User: The target is a peptidoglycan binding-like domain-containing protein.

Target sequence: MLSLGDSGPEVSELQSRLLRIPDVYAGGSVNGQYDQSLASAVARFQLWYGIRGDEDGVYGDDTRRDLESRTRDLESGT

Starting minibinder: PPPGESSPEELRTIRQYTALLGELAAELEAVRADRRLSPEERRRRMREIERRIRAIQEALADYIERWRRAQ

Computed backbone of the complex, before any changes:
């Protein structure tokens, strides 16, 4: 579980995955800091996909499972 | 069209859905907190709003998936 105030490589991975989804983390960066901008992006992702098992803006198990499923590392076939 | 080119129209559409979802979510919370509504009326209004939210969520997810396949 990641939330406001956390930092580290798991936060960087979250940021990276959110940037693969259009506009959900607009202007975001992979800086490893769970700031308010990232919390807002997580909440927006939850709102878009109807994720109800986690608090708004908190990257818990339900949000992680859905985000990872949608952003599973795609091998470049293009 | 070149890879990685996000069209302004695609972003505008996603943002319109996002704005509408945000407005409906705020309306849902306002109805939930409205002590002037009877409990029955509150539940009826909330269910109606929730149905609209789900429909828009499905449309947005479908739109985003089509966008991702076009990348």
């Amino acid at each position: 579980m990641l939330s406001l105030g956390d930092s580290g490589p798991e936060v960087s991975e979250l940021q990276s995955r959110l940037l693969r989804i259009p506009d959900v983390y607009a202007g975001g960066s992979v800086n490893g800091q769970y700031d308010q901008s990232l919390a807002s992006a997580v909440a927006r992702f939850q709102l878009w996909y109807g994720i109800r098992g986690d608090e708004d803006g908190v990257y818990g198990d339900d949000t992680r499972r859905d985000l990872e499923s949608r952003t599973r590392d795609l091998e470049s076939g293009t | 069209p070149p890879p990685g080119e996000s069209s302004p129209e695609e972003l505008r559409t996603i943002r319109q859905y996002t704005a509408l979802l945000g407005e409906l979510a705020a309306e849902l919370e306002a109805v939930r907190a409205d002590r002037r509504l009877s409990p029955e009326e509150r539940r009826r209004r909330m269910r109606e709003i929730e149905r609209r939210i789900r429909a828009i969520q499905e449309a947005l997810a479908d739109y985003i998936e089509r966008w991702r396949r076009a990348q």

All structures and changes in binding discussed here are predictions, not measurements.

The first mutant is R68M, in the binder's second helix, where R68 hydrogen-bonds to the backbone of target R20 and R70. How does it fare?

Reply: It comes out far ahead of the start in the prediction and becomes the best design so far. M68 gives up those hydrogen bonds and rests against target I21. Covering this nonpolar spot is probably worth more than polar bonds that must compete with water.

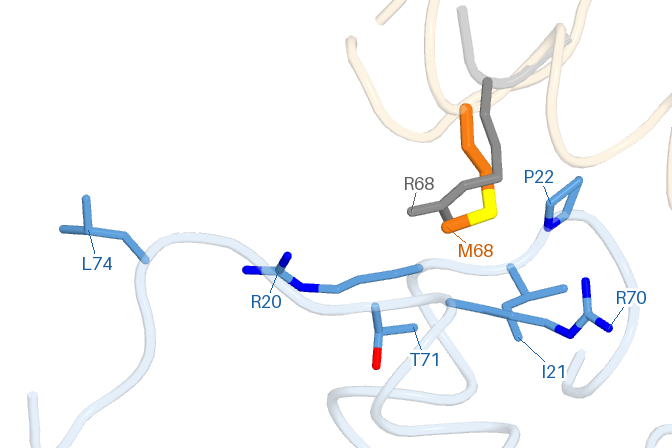
R68M, with the old side chain in gray, the new one in orange, and target residues including R20, I21, P22 and R70 in blue. These views use one predicted model apiece and draw its polar contacts as dashes; some don't hold up in repeat predictions, and the text doesn't count them.

User: In the first helix, binder R15 lies against target D23 and forms a salt bridge with it. What about R15K?

Reply: Predicted binding is about the same, so R15 stays. Lysine keeps the salt bridge, suggesting that either positive side chain serves. Elsewhere, binder M68 gains contact with target P22, while binder Q57 loses contact with target W48.

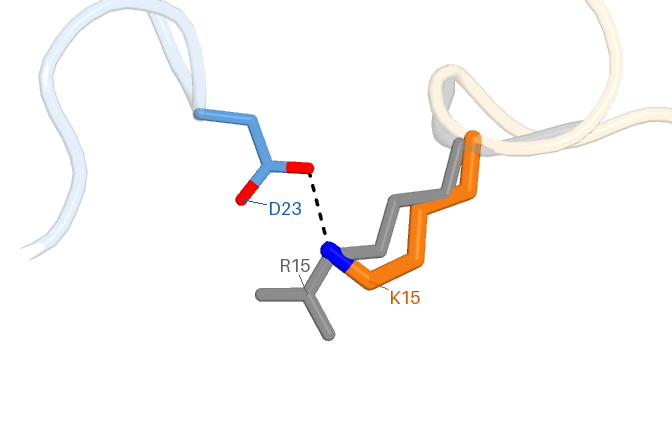
R15K beside target D23.

User: Binder A61, in the second helix, sits against target Y49. What does A61M do?

Reply: It is expected to reduce affinity and is not kept. M61 still meets Y49, and binder M68 picks up target P22, so the contacts don't explain the drop. The space may simply suit a small residue.

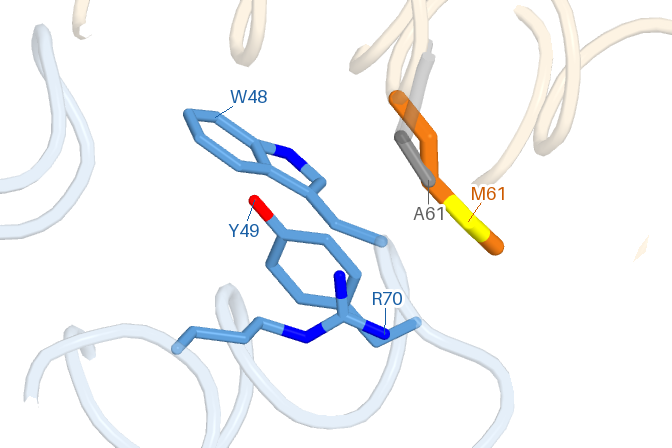
A61M with target W48, Y49 and R70.

User: On the same helix, binder Q57 hydrogen-bonds to the backbone of target L47 and leans on target W48. How does Q57L compare?

Reply: The prediction puts it far behind, so Q57 stays. The mutant has no reliable bound arrangement from which to read contacts. Leucine cannot make the side-chain hydrogen bond, which may be what positions this helix.

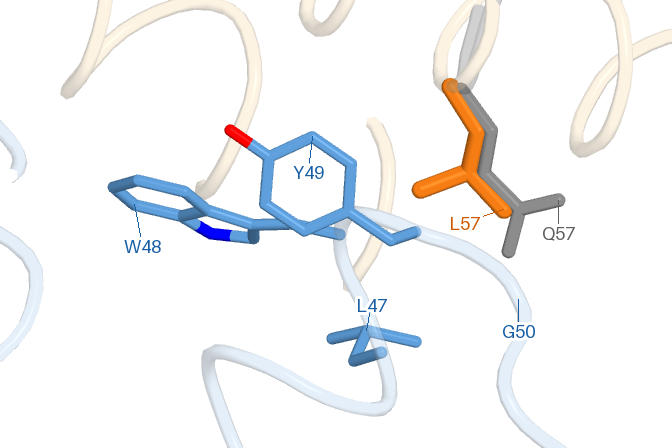
Q57L, overlaid on the earlier design's pose, with target L47, W48, Y49 and G50.

User: Binder G22, in the first helix, has no consistent contact with the target. What happens with G22E?

Reply: This edit is expected to enhance affinity, and it joins R68M in the best design so far. E22 only grazes target R44 and L47, while binder T18 gains contact with R44. Glycine is flexible and disfavors helices, so replacing it plausibly steadies this one.

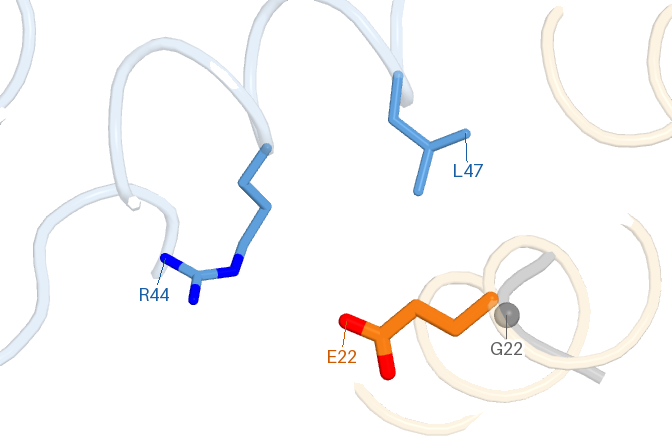
G22E near target R44 and L47.

User: And R69A? Binder R69, near the end of the second helix, makes no lasting target contact.

Reply: The prediction is essentially unchanged, and R69 is retained. Alanine doesn't engage the target either, which probably explains the indifference.

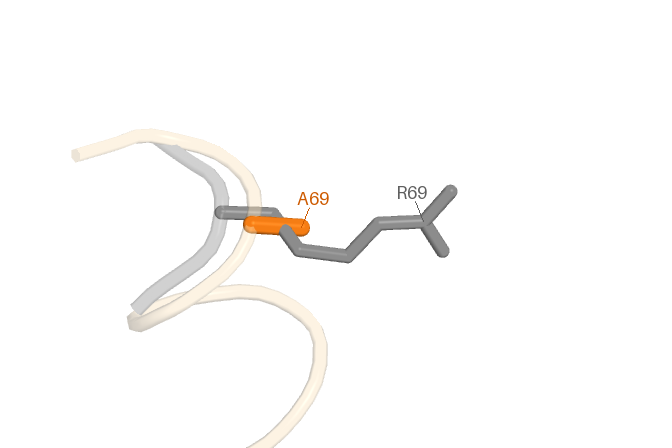
R69A, with no target residue near enough to show.

User: Binder L11, early in the first helix, presses against target D23. What is the effect of L11A?

Reply: It comes out ahead in the prediction and is carried forward. A11 hardly reaches D23, and the binder's N-terminal loop now engages: G4 makes backbone-to-backbone hydrogen bonds with target L19 and D23, and the backbone of binder S6 also bonds to D23. Meanwhile, binder R15 loses its packing and salt bridge with D23, and binder T18 loses contact with target R44. The smaller side chain seems to make room for the loop, whose bonds outweigh those losses.

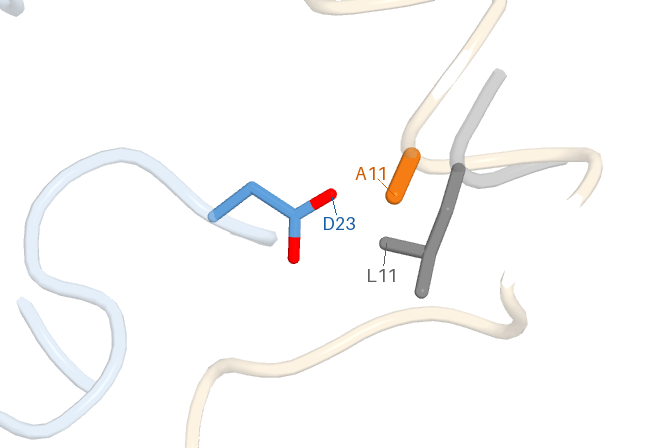
L11A beside target D23.

User: In that loop, binder E5 touches target A26 and hydrogen-bonds to the backbone of target G27. How does E5S do?

Reply: It finishes level in the prediction, so E5 remains. Serine merely brushes target D23, A26 and G27. The glutamate's contacts apparently add little, perhaps because water can replace them easily.

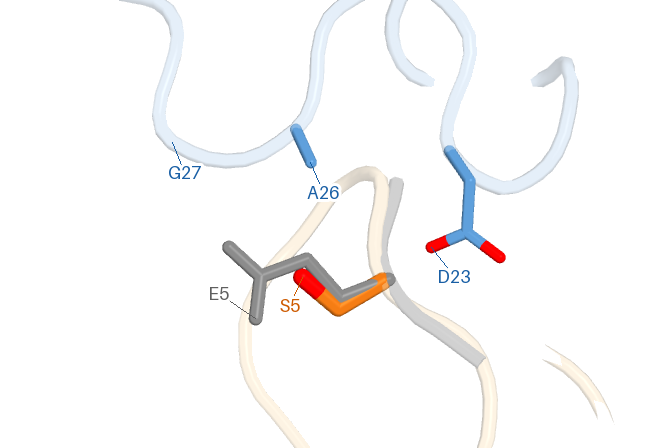
E5S with target D23, A26 and G27.

User: Binder A11 only skims target D23. What about A11H?

Reply: Affinity is expected to fall, and alanine is kept. Histidine both contacts D23 and hydrogen-bonds to it, yet like leucine it does less well than alanine. Bulk here may crowd the neighboring loop, although none of the loop's bonds is lost in this mutant.

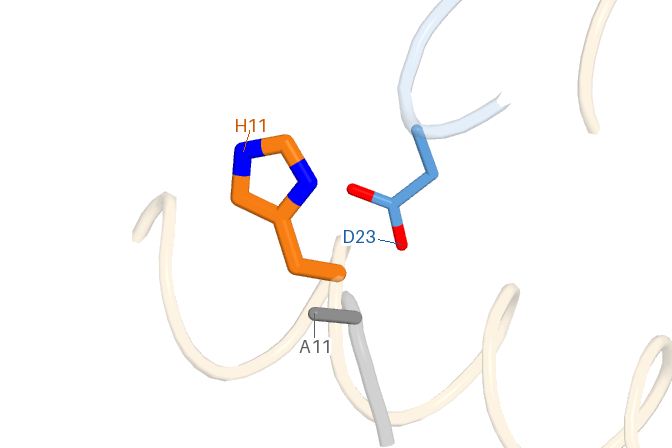
A11H beside target D23.

User: Binder E22 is in light contact with target L47. Where does E22Q land?

Reply: No real change in affinity is predicted, so E22 stays. Glutamine touches L47 just as lightly. This suggests that the earlier gain over glycine does not depend on a negative charge.

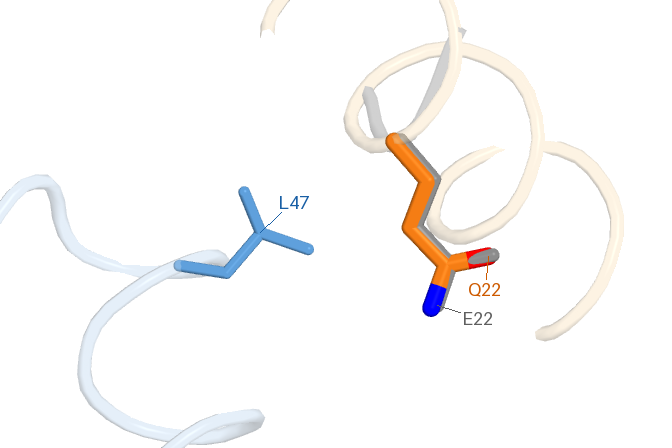
E22Q beside target L47.

User: Binder Q57 still hydrogen-bonds to the backbone of target L47. What does Q57V give?

Reply: A large reduction in affinity is expected, and the edit is dropped. The mutant cannot be placed on the target with confidence. Valine, like leucine, lacks the amide needed for that bond, and its branching near the backbone is also a poor fit for a helix.

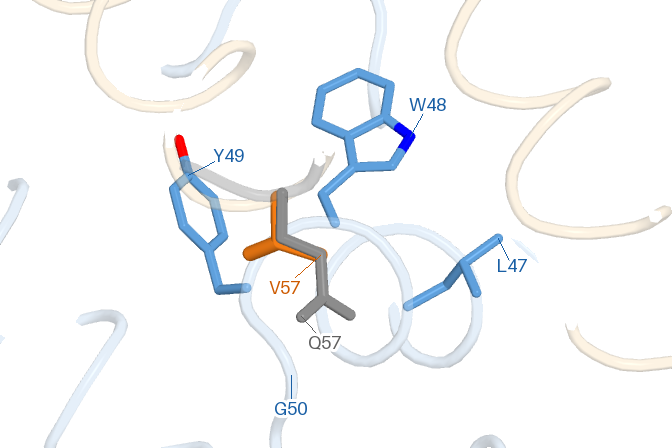
Q57V, overlaid on the earlier design's pose, with target L47, W48, Y49 and G50.

User: Binder T18, in the first helix, hydrogen-bonds to target W48. How about T18I?

Reply: It falls far behind in the prediction, leaving T18 in place. Isoleucine lies against W48 without the hydrogen bond. Binder I14 also loses contact with target D23, and binder M68 with target P22. Although mostly nonpolar, tryptophan has a ring NH, which probably needs threonine's hydroxyl as a partner here.

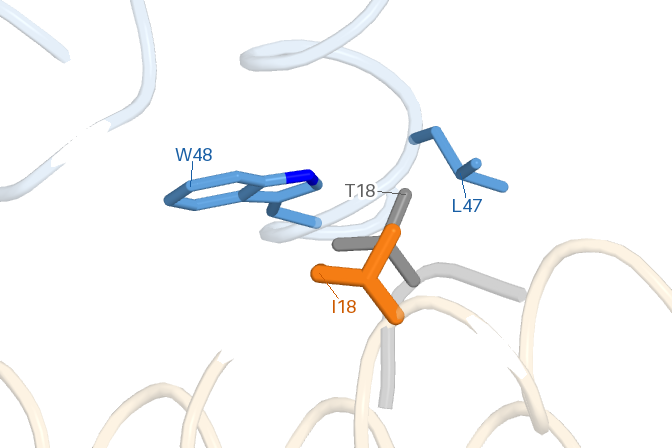
T18I with target L47 and W48.

User: What does Q57L do now that G22E and L11A are present? It replaces the same glutamine, bonded to the backbone of target L47.

Reply: Again it is expected to reduce affinity sharply, and Q57 stays. No dependable bound structure emerges, so the gains elsewhere apparently cannot make up for the missing glutamine.

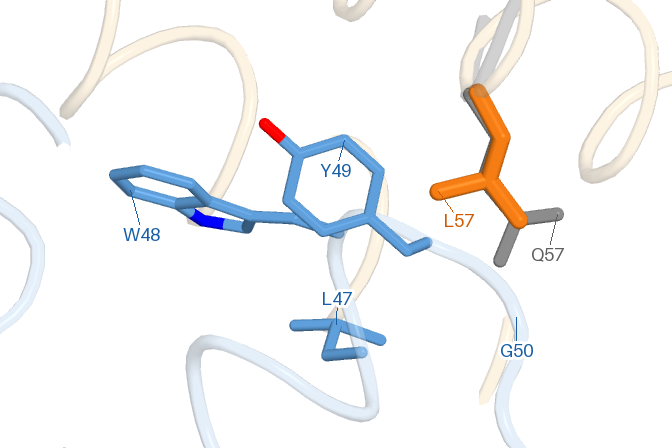
Q57L in this background, overlaid on the earlier design's pose, with target L47, W48, Y49 and G50.

User: In the binder's loop, S6 hydrogen-bonds to target D23 through both backbone and side chain. What follows from S6R?

Reply: This mutant comes out far behind in the prediction and is set aside. Arginine forms a salt bridge with D23 and lies against target P22 and D23, but serine's bonds disappear, as do those from binder G4 to target L19 and D23. The long side chain likely unseats the loop, costing more than the charge pair returns.

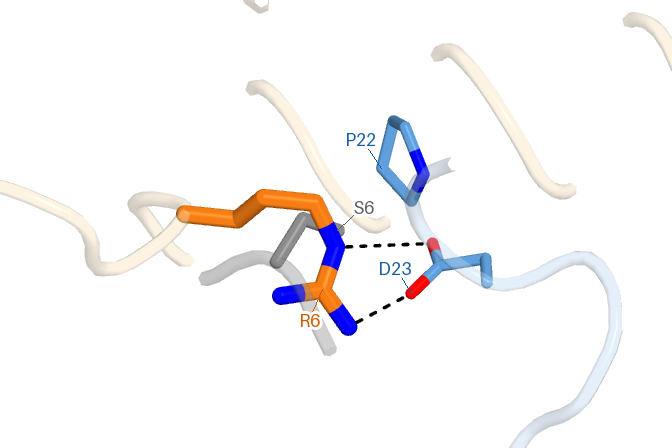
S6R with target P22 and D23.

User: What about E22Y, where the binder's glutamate just reaches target L47?

Reply: The two are about even in predicted binding, so E22 is kept. Tyrosine makes fuller contact with L47, to no evident benefit. With glutamate, glutamine and tyrosine performing alike, this position probably matters more for helix stability than for any particular contact.

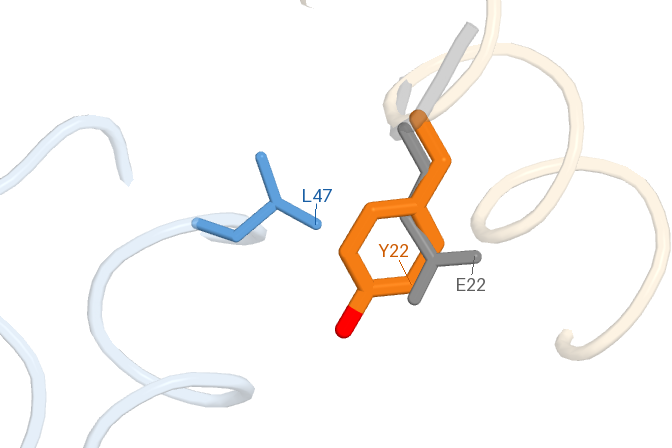
E22Y beside target L47.

User: How does S6K fare, replacing the binder serine that hydrogen-bonds to target D23?

Reply: Predicted affinity drops steeply, and S6 remains. Like arginine, lysine contacts target P22 and D23 and pairs with the aspartate's charge, while binder G4 loses its backbone bonds to target L19 and D23. The shared pattern suggests that the loop needs a small residue here to sit close.

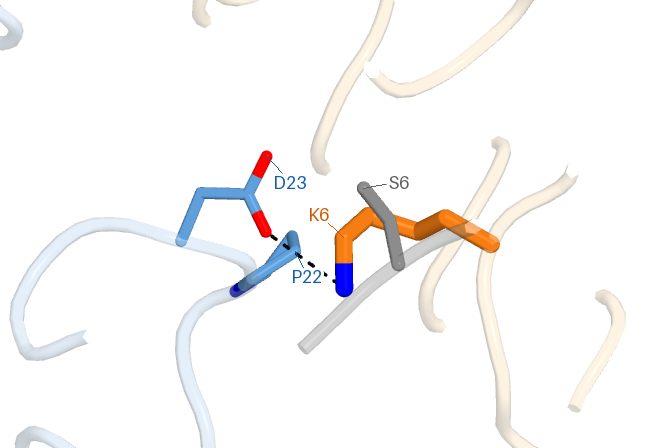
S6K with target P22 and D23.

User: Binder I64, in the second helix, nestles against target P22 and W48. What does I64Y do?

Reply: It trails far behind in the prediction, so I64 stays. Its placement on the target is too uncertain to assign contacts. Tyrosine is probably too large for the space between P22 and W48.

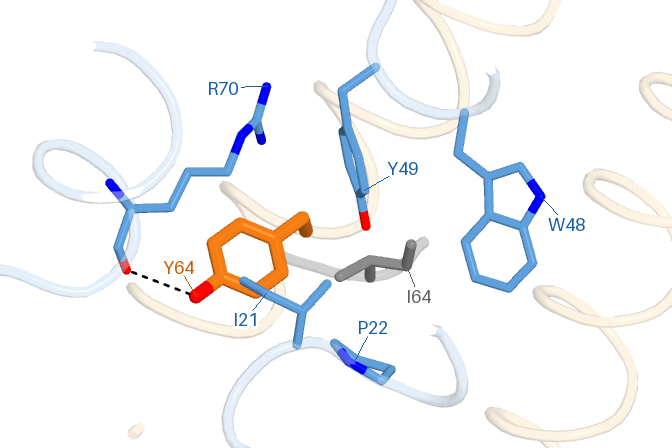
I64Y, overlaid on the earlier design's pose, with target I21, P22, W48, Y49 and R70.

User: Which design is best overall, and what does this target want from a binder?

Reply: The best combines R68M, G22E and L11A. It comes out far ahead of the start in the prediction, with a confidently modelled interface.

Final sequence: PPPGESSPEEARTIRQYTALLEELAAELEAVRADRRLSPEERRRRMREIERRIRAIQEALADYIERWMRAQ

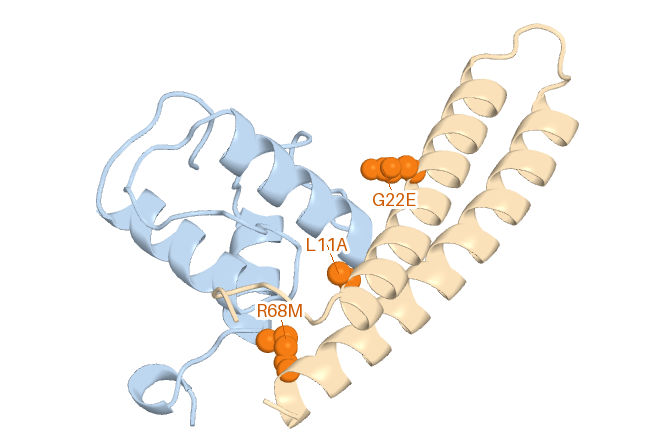
The whole final complex, with the target in pale blue, the binder in pale orange, and the side chains changed by L11A, G22E and R68M as orange spheres.

The predictions favor a nonpolar face over target I21, P22, L47, W48 and Y49, supplied by binder I14, L21, L60, A61, I64, W67 and M68. Of these, only 61, 64 and 68 are varied here, and fit appears to matter: alanine is preferred to methionine at 61, isoleucine to tyrosine at 64, and methionine to arginine at 68.

They also favor specific polar partners: binder Q57 for the backbone of target L47, binder T18 for target W48, and binder S6 for target D23. A small residue at binder position 11 seems to let the loop lay its backbone against the target. Binder position 22 accepts varied replacements for glycine, and positions 5, 15 and 69 tolerate the edits tried.

What the predictions disfavor is a nonpolar side chain at binder position 18 or 57, extra bulk at 11, 61 or 64, and a long positive side chain at 6, even though it gains a salt bridge.